The binder, a nanobody, covers a patch of helices and an adjoining loop on a DUF86 domain-containing protein from Coriobacteriia. This surface mixes acidic side chains with hydrophobic ones. All structures and outcomes here are computed, and none has been tested experimentally.

Target sequence: MRRERQVPENARAFIIQKVIRNAELINRRIEENYITKDSYARSTDYQGLLTMPMLRICELVSEYTIVFEGIDPEYPWRDVAKMRSKIAHPYGGFDFDFVWEAIQVDLPGLVAVCKRAIC

Starting binder: QVQLVESGGGSVQAGGSLRLSCAASGSTSKIYALGWFRQAPGKEREGVAALVRYPDKAYYADSVKGRFTVSLDNAKNTVYLQMNSLKPEDTALYYCAAAKGLIGFILGPSDYDYWGQGTQVTVSA

Modelled complex:
């Protein structure tokens, strides 16, 4: 059974803010290191730098799925939770190309939905 | 389940314009992304334009940037593709597609769950 926690209202904002902070960390690291799709694809250091916060986001959403579904039930939160399996294949290896594309395409919407909840 | 019905295809001369429509019905409130794909004879299906609804943001293949515009009418659950300055190489069967989950590769077909039947666009020299 997946772990789902009941949380008080003040702790909800803290949990949601953790997702936002990890997303902002990704964007800051891209900006500060001038990371492009090409340099990311060729650097295991850059791949790790961006993938770790993405995995943290997936784990937070997985642990607190009810909190996030409470923000917007039409948003695909369970797909965010399951994104870990797309990033880290069960038989080893990481799909770093998927991480890059998800950062560009999916991450902005996730951040926007989360920010609406704490504004 | 989502059903997608394309319309608006036809024949035009190079330099002309067409507007494609894709009407979505069924459980449409959970659609995360809508895309337009095309397939010319002997070629693989390729993404042309797509729209992610969180936030509403459009993406385009390099070959169509500045000529094609994707838009959404939420009230009608209809996505449009305005195609201007058409070229013979735009000739293809155009498909509408929808996804309910995160997409990653927005112009790649793999993560789109629902597909229309296609509408033919033919551009003569």
């Amino acid at each position: 059974m997946r772990r789902e926690r009941q949380v008080p209202e003040n702790a909800r904002a803290f949990i949601i803010q953790k997702v936002i902070r990890n997303a902002e960390l990704i964007n800051r690291r891209i900006e500060e290191n001038y990371i492009t799709k090409d340099s990311y694809a060729r650097s295991t250091d850059y791949q790790g730098l961006l993938t770790m916060p993405m995995l943290r986001i997936c784990e937070l959403v997985s642990e607190y799925t009810i909190v996030f579904e409470g923000i917007d039930p039409e948003y695909p939160w369970r797909d965010v939770a399951k994104m870990r399996s797309k990033i880290a294949h069960p038989y080893g290896g990481f799909d770093f190309d998927f991480v890059w594309e998800a950062i560009q395409v999916d991450l902005p919407g996730l951040v926007a939905v989360c920010k609406r909840a704490i504004c | 389940q989502v059903q997608l019905v394309e319309s608006g295809g036809g024949s035009v001369q190079a330099g002309g314009s067409l507007r494609l429509s894709c009407a979505a019905s069924g459980s449409t409130s959970k659609i995360y992304a809508l895309g337009w794909f095309r397939q010319a004879p002997g070629k693989e299906r390729e993404g042309v334009a797509a729209l992610v609804r969180y936030p509403d943001k459009a993406y385009y293949a390099d070959s169509v940037k500045g000529r094609f515009t994707v838009s959404l009418d939420n009230a009608k659950n209809t996505v449009y593709l305005q195609m201007n300055s058409l070229k013979p190489e735009d000739t293809a069967l155009y498909y509408c597609a929808a996804a309910k989950g995160l997409i990653g590769f927005i112009l790649g077909p793999s993560d789109y769950d629902y597909w229309g039947q296609g509408t033919q666009v033919t551009v003569s020299a």

Residues are numbered sequentially along each chain, not by an antibody scheme. Every substitution is in the binder, and each design is built from and compared with the best design so far, initially the starting binder.

Binder Pro55, in CDR2, rests on target Pro108, while the backbone of Ile103, in CDR3, hydrogen-bonds to target Asp106. How would binding shift with P55S and I103V?

Prediction: It would probably strengthen, and both substitutions are kept. The new residues only graze the target, but binder Tyr32 gains packing on target Tyr75, and binder Tyr59 bonds to the backbone of target Gln104. Some backbone hydrogen bonds are lost. The loops may settle more favorably, though neither substitution can be credited alone.

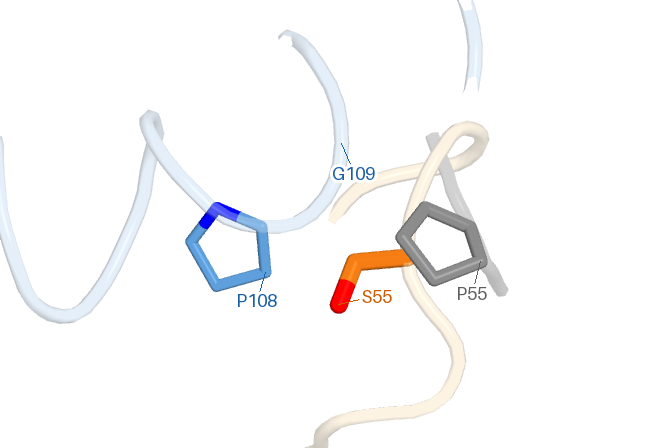
P55S near target Pro108 and Gly109, with the old side chain gray, the new one orange and target residues blue. Dashes in these pictures mark polar contacts in a single prediction; the text follows the consensus of the predictions, so the two can differ.

Binder Tyr54, in CDR2, lies against target Tyr75, Gly109 and Val113 and bonds to the Tyr75 backbone. Binder Gly104, in CDR3, brushes target Phe98 and Glu101. How should a design with Y54R and G104L rank?

Prediction: Far below the best design so far, with no reliable binding arrangement. Arginine may suit the largely nonpolar patch poorly, leucine may crowd the interface, or both.

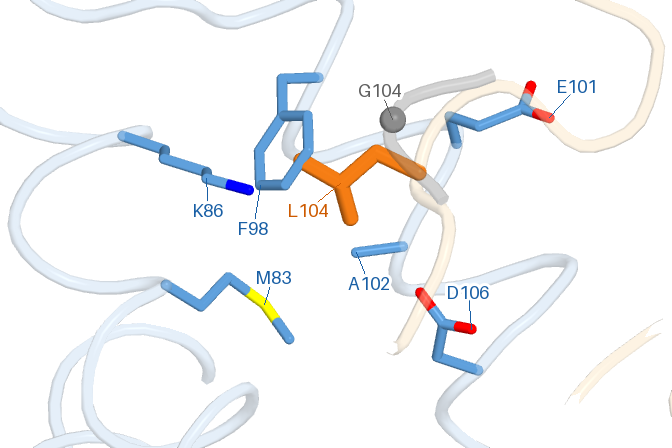
G104L overlaid on the earlier design's pose, near target Met83, Phe98, Ala102 and Asp106.

Binder Phe105, in CDR3, packs against target Asp97, Phe98 and Glu101. What would F105Y do to target engagement?

Prediction: Probably little, so phenylalanine stays. Tyrosine keeps the Glu101 contact and trades the other packing for a hydrogen bond to the Phe98 backbone, apparently an even exchange.

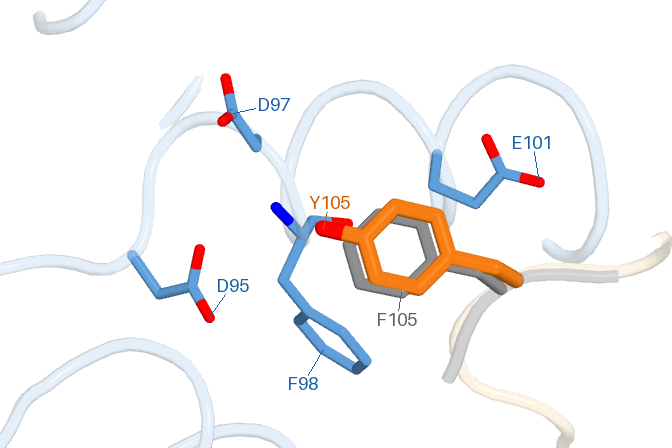
F105Y beside target Asp97, Phe98 and Glu101.

Binder Tyr32, in CDR1, sits against target Tyr75 and Pro76 and hydrogen-bonds to Asp106. How would binding respond to Y32R together with F105M, which replaces the ring on target Asp97, Phe98 and Glu101?

Prediction: It would likely weaken sharply, and no dependable docked structure emerges. Flexible side chains replace both aromatic rings, which may remove shape complementarity at either site.

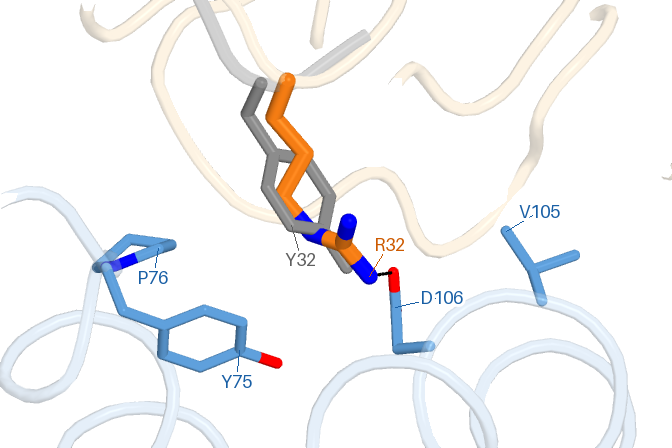
Y32R beside target Tyr75, Pro76 and Asp106.

In CDR1, binder Ser29 skims target Glu74 and Lys30 packs against it. Where should a design with S29Q and K30R stand?

Prediction: About level with the best design so far, and it is not adopted. Both new residues pack on Glu74, while binder Tyr59 loses its packing on target Gln104. Arginine preserves the positive charge near the glutamate, which may explain the similar result.

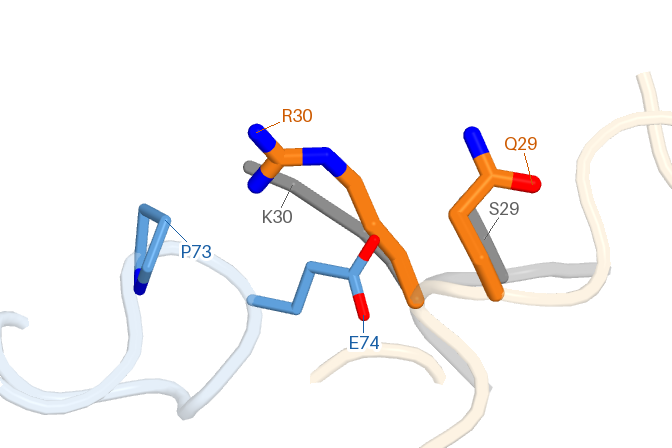
S29Q and K30R near target Pro73 and Glu74.

What follows for engagement if Y54Q replaces the binder ring lying on target Tyr75, Gly109 and Val113?

Prediction: Probably weaker engagement. Glutamine keeps those neighbors and hydrogen-bonds to target Asp72 and Arg116, but the Tyr75 backbone bond goes, and binder Phe105 loses its packing on target Asp97. The new polar bonds seem a poor substitute for a broad aromatic face.

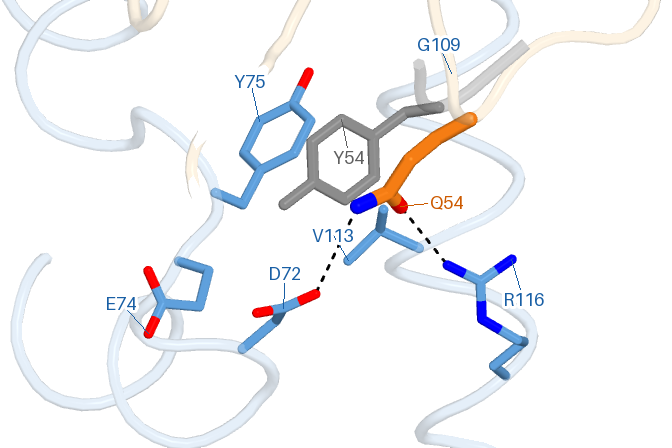
Y54Q among target Asp72, Tyr75, Gly109, Val113 and Arg116.

Binder Tyr54 offers both packing and a bond to the backbone of target Tyr75. How would binding shift with Y54F?

Prediction: It would probably not shift, and tyrosine stays. Phenylalanine loses the bond, keeps the packing and also reaches target Glu74. Binder Arg53 forms a salt bridge with Glu74, while binder Lys30 and Phe105 each give up some packing. The ring appears to matter more than its hydroxyl.

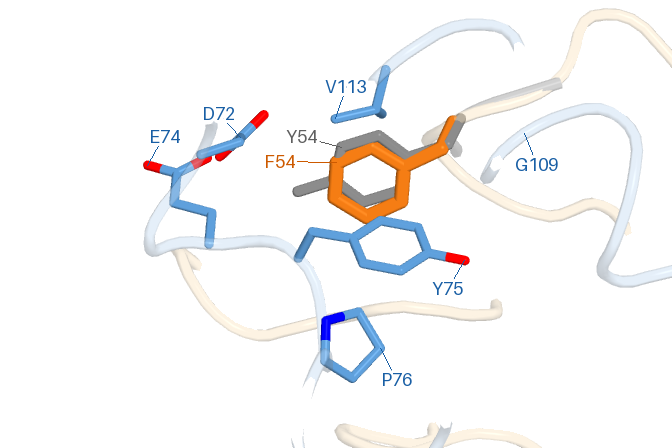
Y54F among target Glu74, Tyr75, Gly109 and Val113.

Binder Lys57, in CDR2, leans on target Pro108. How should the K57S design rank?

Prediction: Roughly level with the best design so far, which is retained. Serine makes no lasting contact, suggesting that the lysine's packing contributes little.

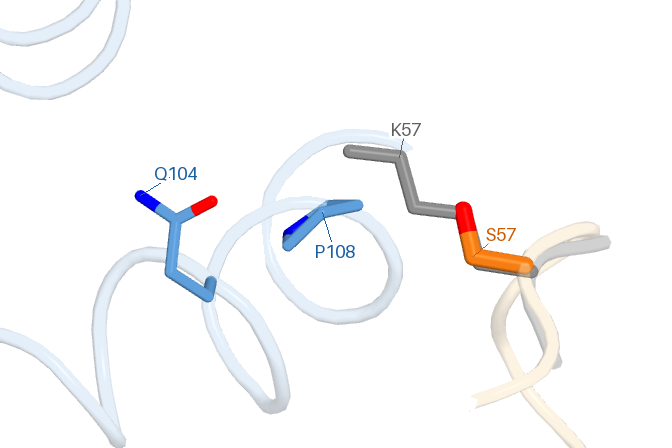
K57S near target Gln104 and Pro108.

Binder Tyr32 touches target Tyr75, Pro76 and Asp106, and binder Tyr54 covers target Tyr75, Gly109 and Val113. What would Y32Q with Y54L do to engagement?

Prediction: It would probably be weaker. Gln32 holds only Pro76, and Leu54 only Tyr75. Gains by binder Ser55 and Val103 apparently cannot offset the lost ring packing and hydrogen bonds, though each substitution's share is unknown.

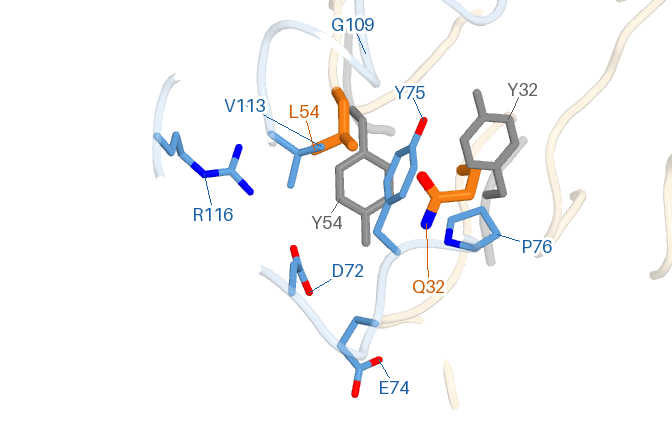
Y32Q and Y54L near target Tyr75, Pro76, Gly109 and Val113.

Binder Gly104 lies lightly against target Phe98 and Glu101. How would binding change with G104Y plus Y32V, which replaces the residue spanning target Tyr75, Pro76 and Asp106?

Prediction: It would likely weaken. Tyr104 reaches target Met83, Lys86, Phe98 and Asp106, but neighboring binder Phe105 loses its packing on target Asp97 and Phe98. Val32 keeps only Pro76. The added bulk may displace CDR3, or the loss of Tyr32 may dominate.

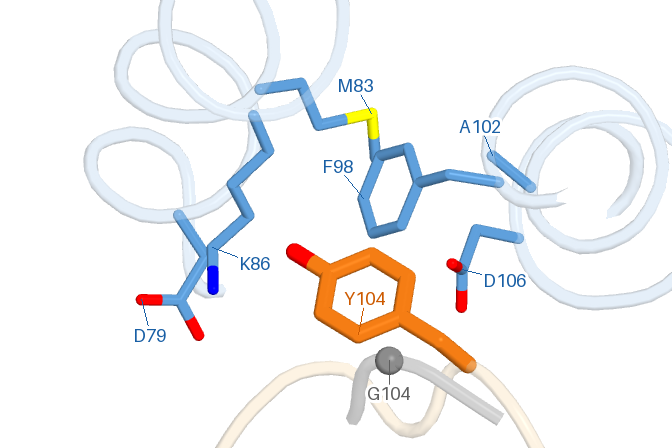
G104Y among target Met83, Lys86, Phe98 and Asp106.

How should a design rank with G104A alone, at that same light contact with target Phe98 and Glu101?

Prediction: Above the best design so far, so alanine is carried forward. It packs on target Phe98, Glu101 and Ala102. The backbones of binder Val103 and Ala104 now bond to target Asp106, although binder Ile106 loses its backbone bond to target Glu101. The methyl group probably fills a small gap and may steady the loop.

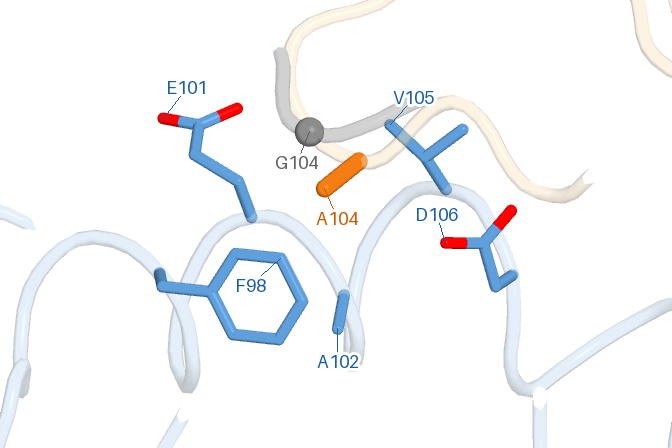
G104A beside target Phe98, Glu101, Ala102 and Asp106.

Binder Tyr32 now packs on target Tyr75, Pro76 and Asp106, still bonding to the last, while binder Lys57 grazes target Gln104. What is the consequence of Y32R with K57D?

Prediction: Probably much weaker engagement, with no trustworthy bound arrangement. Both designs containing Arg32 fare this way, hinting that a positive charge cannot replace the ring even beside an aspartate. However, Asp57 might also be repelled by the acidic surface.

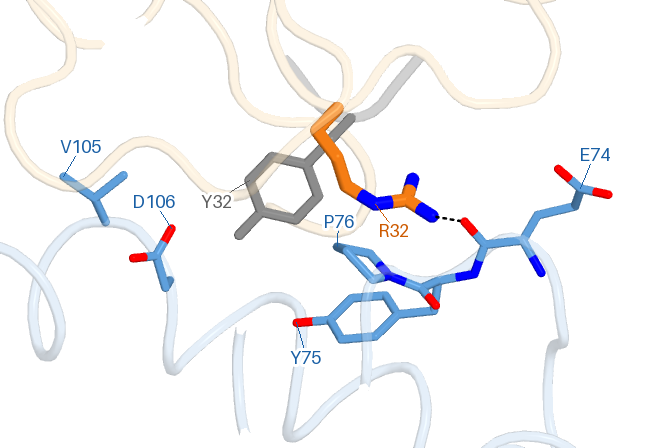
Y32R near target Glu74, Tyr75, Pro76 and Asp106.

Binder Ile106, in CDR3, packs against target Val105. How would binding shift with I106M?

Prediction: It would likely weaken greatly. Methionine still touches Val105, so the contacts do not explain the drop. Isoleucine's stiffer, branched shape may fit better or support the loop.

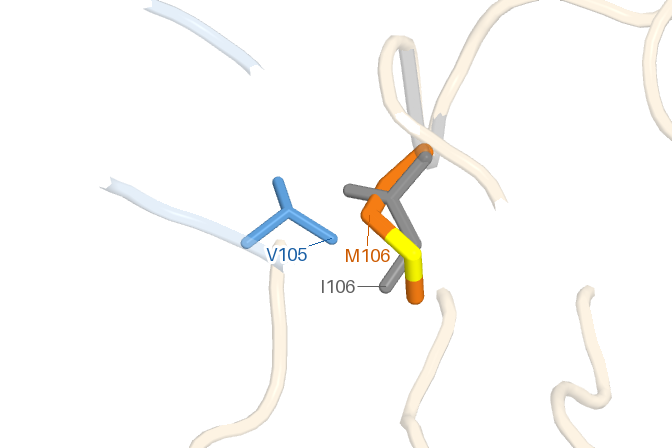
I106M against target Val105.

Binder Lys57 only brushes target Gln104, as Lys100, in CDR3, does target Pro76. Where should a design with K57N and K100T rank?

Prediction: Above the best design so far, and both substitutions are kept. Asn57 skims target Gln104 and Pro108, and Thr100 skims Pro76. Such faint contacts do not account for the gain or show which substitution is responsible.

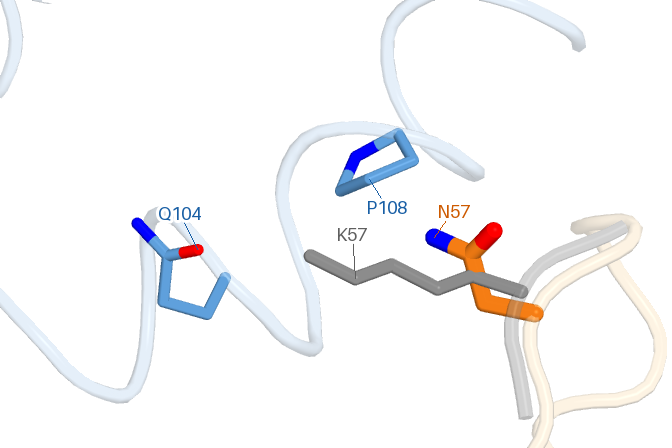
K57N near target Gln104 and Pro108.

In CDR3, binder Gly101 grazes target Pro76 and Asp79. Binder Leu102 nestles among target Pro76, Asp79, Val80 and Asp106, with a backbone bond to Asp79. What would G101D with L102H do to engagement?

Prediction: It would probably be far weaker, with no convincing placement on the target. Aspartate may repel Asp79, and polar histidine may fit leucine's niche poorly.

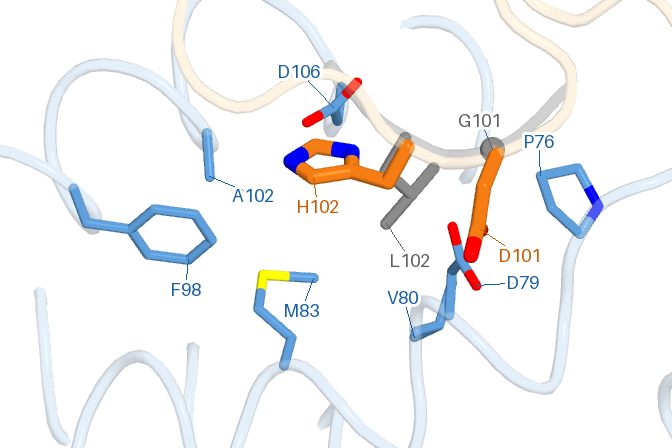
G101D and L102H overlaid on the earlier design's pose, near target Pro76, Asp79, Val80 and Asp106.

The best design overall carries P55S, K57N, K100T, I103V and G104A. It is predicted to bind far better than the starting binder, through a confidently modelled interface.

Final binder: QVQLVESGGGSVQAGGSLRLSCAASGSTSKIYALGWFRQAPGKEREGVAALVRYSDNAYYADSVKGRFTVSLDNAKNTVYLQMNSLKPEDTALYYCAAATGLVAFILGPSDYDYWGQGTQVTVSA

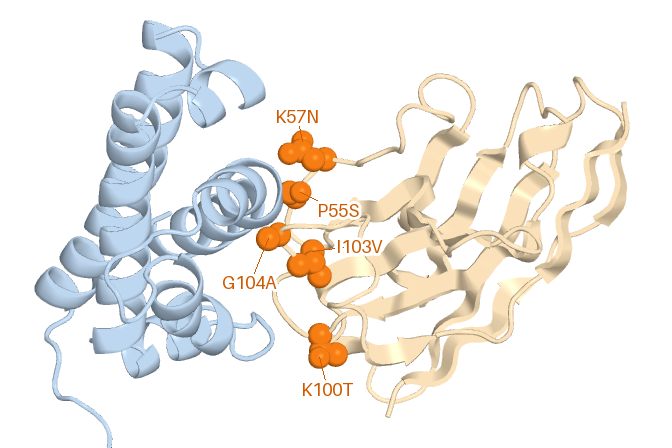
The final complex, with the target pale blue, the binder pale orange and side chains that differ from the start as orange spheres.

For this target, the predictions favor an aromatic ring at binder position 54, over target Tyr75, Gly109 and Val113, and tolerate either phenylalanine or tyrosine at 105, beside target Glu101. They favor alanine at binder position 104 and isoleucine at 106, against target Val105. Binder Tyr32 and Leu102, both contacting target Pro76 and Asp106, look worth preserving, though they are only ever replaced alongside another residue. Target Asp106 accepts hydrogen bonds from Tyr32 and the CDR3 backbone, and binder Tyr59 holds target Gln104 and Val105.

Smaller, uncharged residues suit the faint contacts at binder positions 57 and 100, at least together. The predictions argue against glutamine at 54 and methionine at 106 and, less certainly, against replacing Tyr32, adding bulk at 104 or placing acidic residues near the target's own.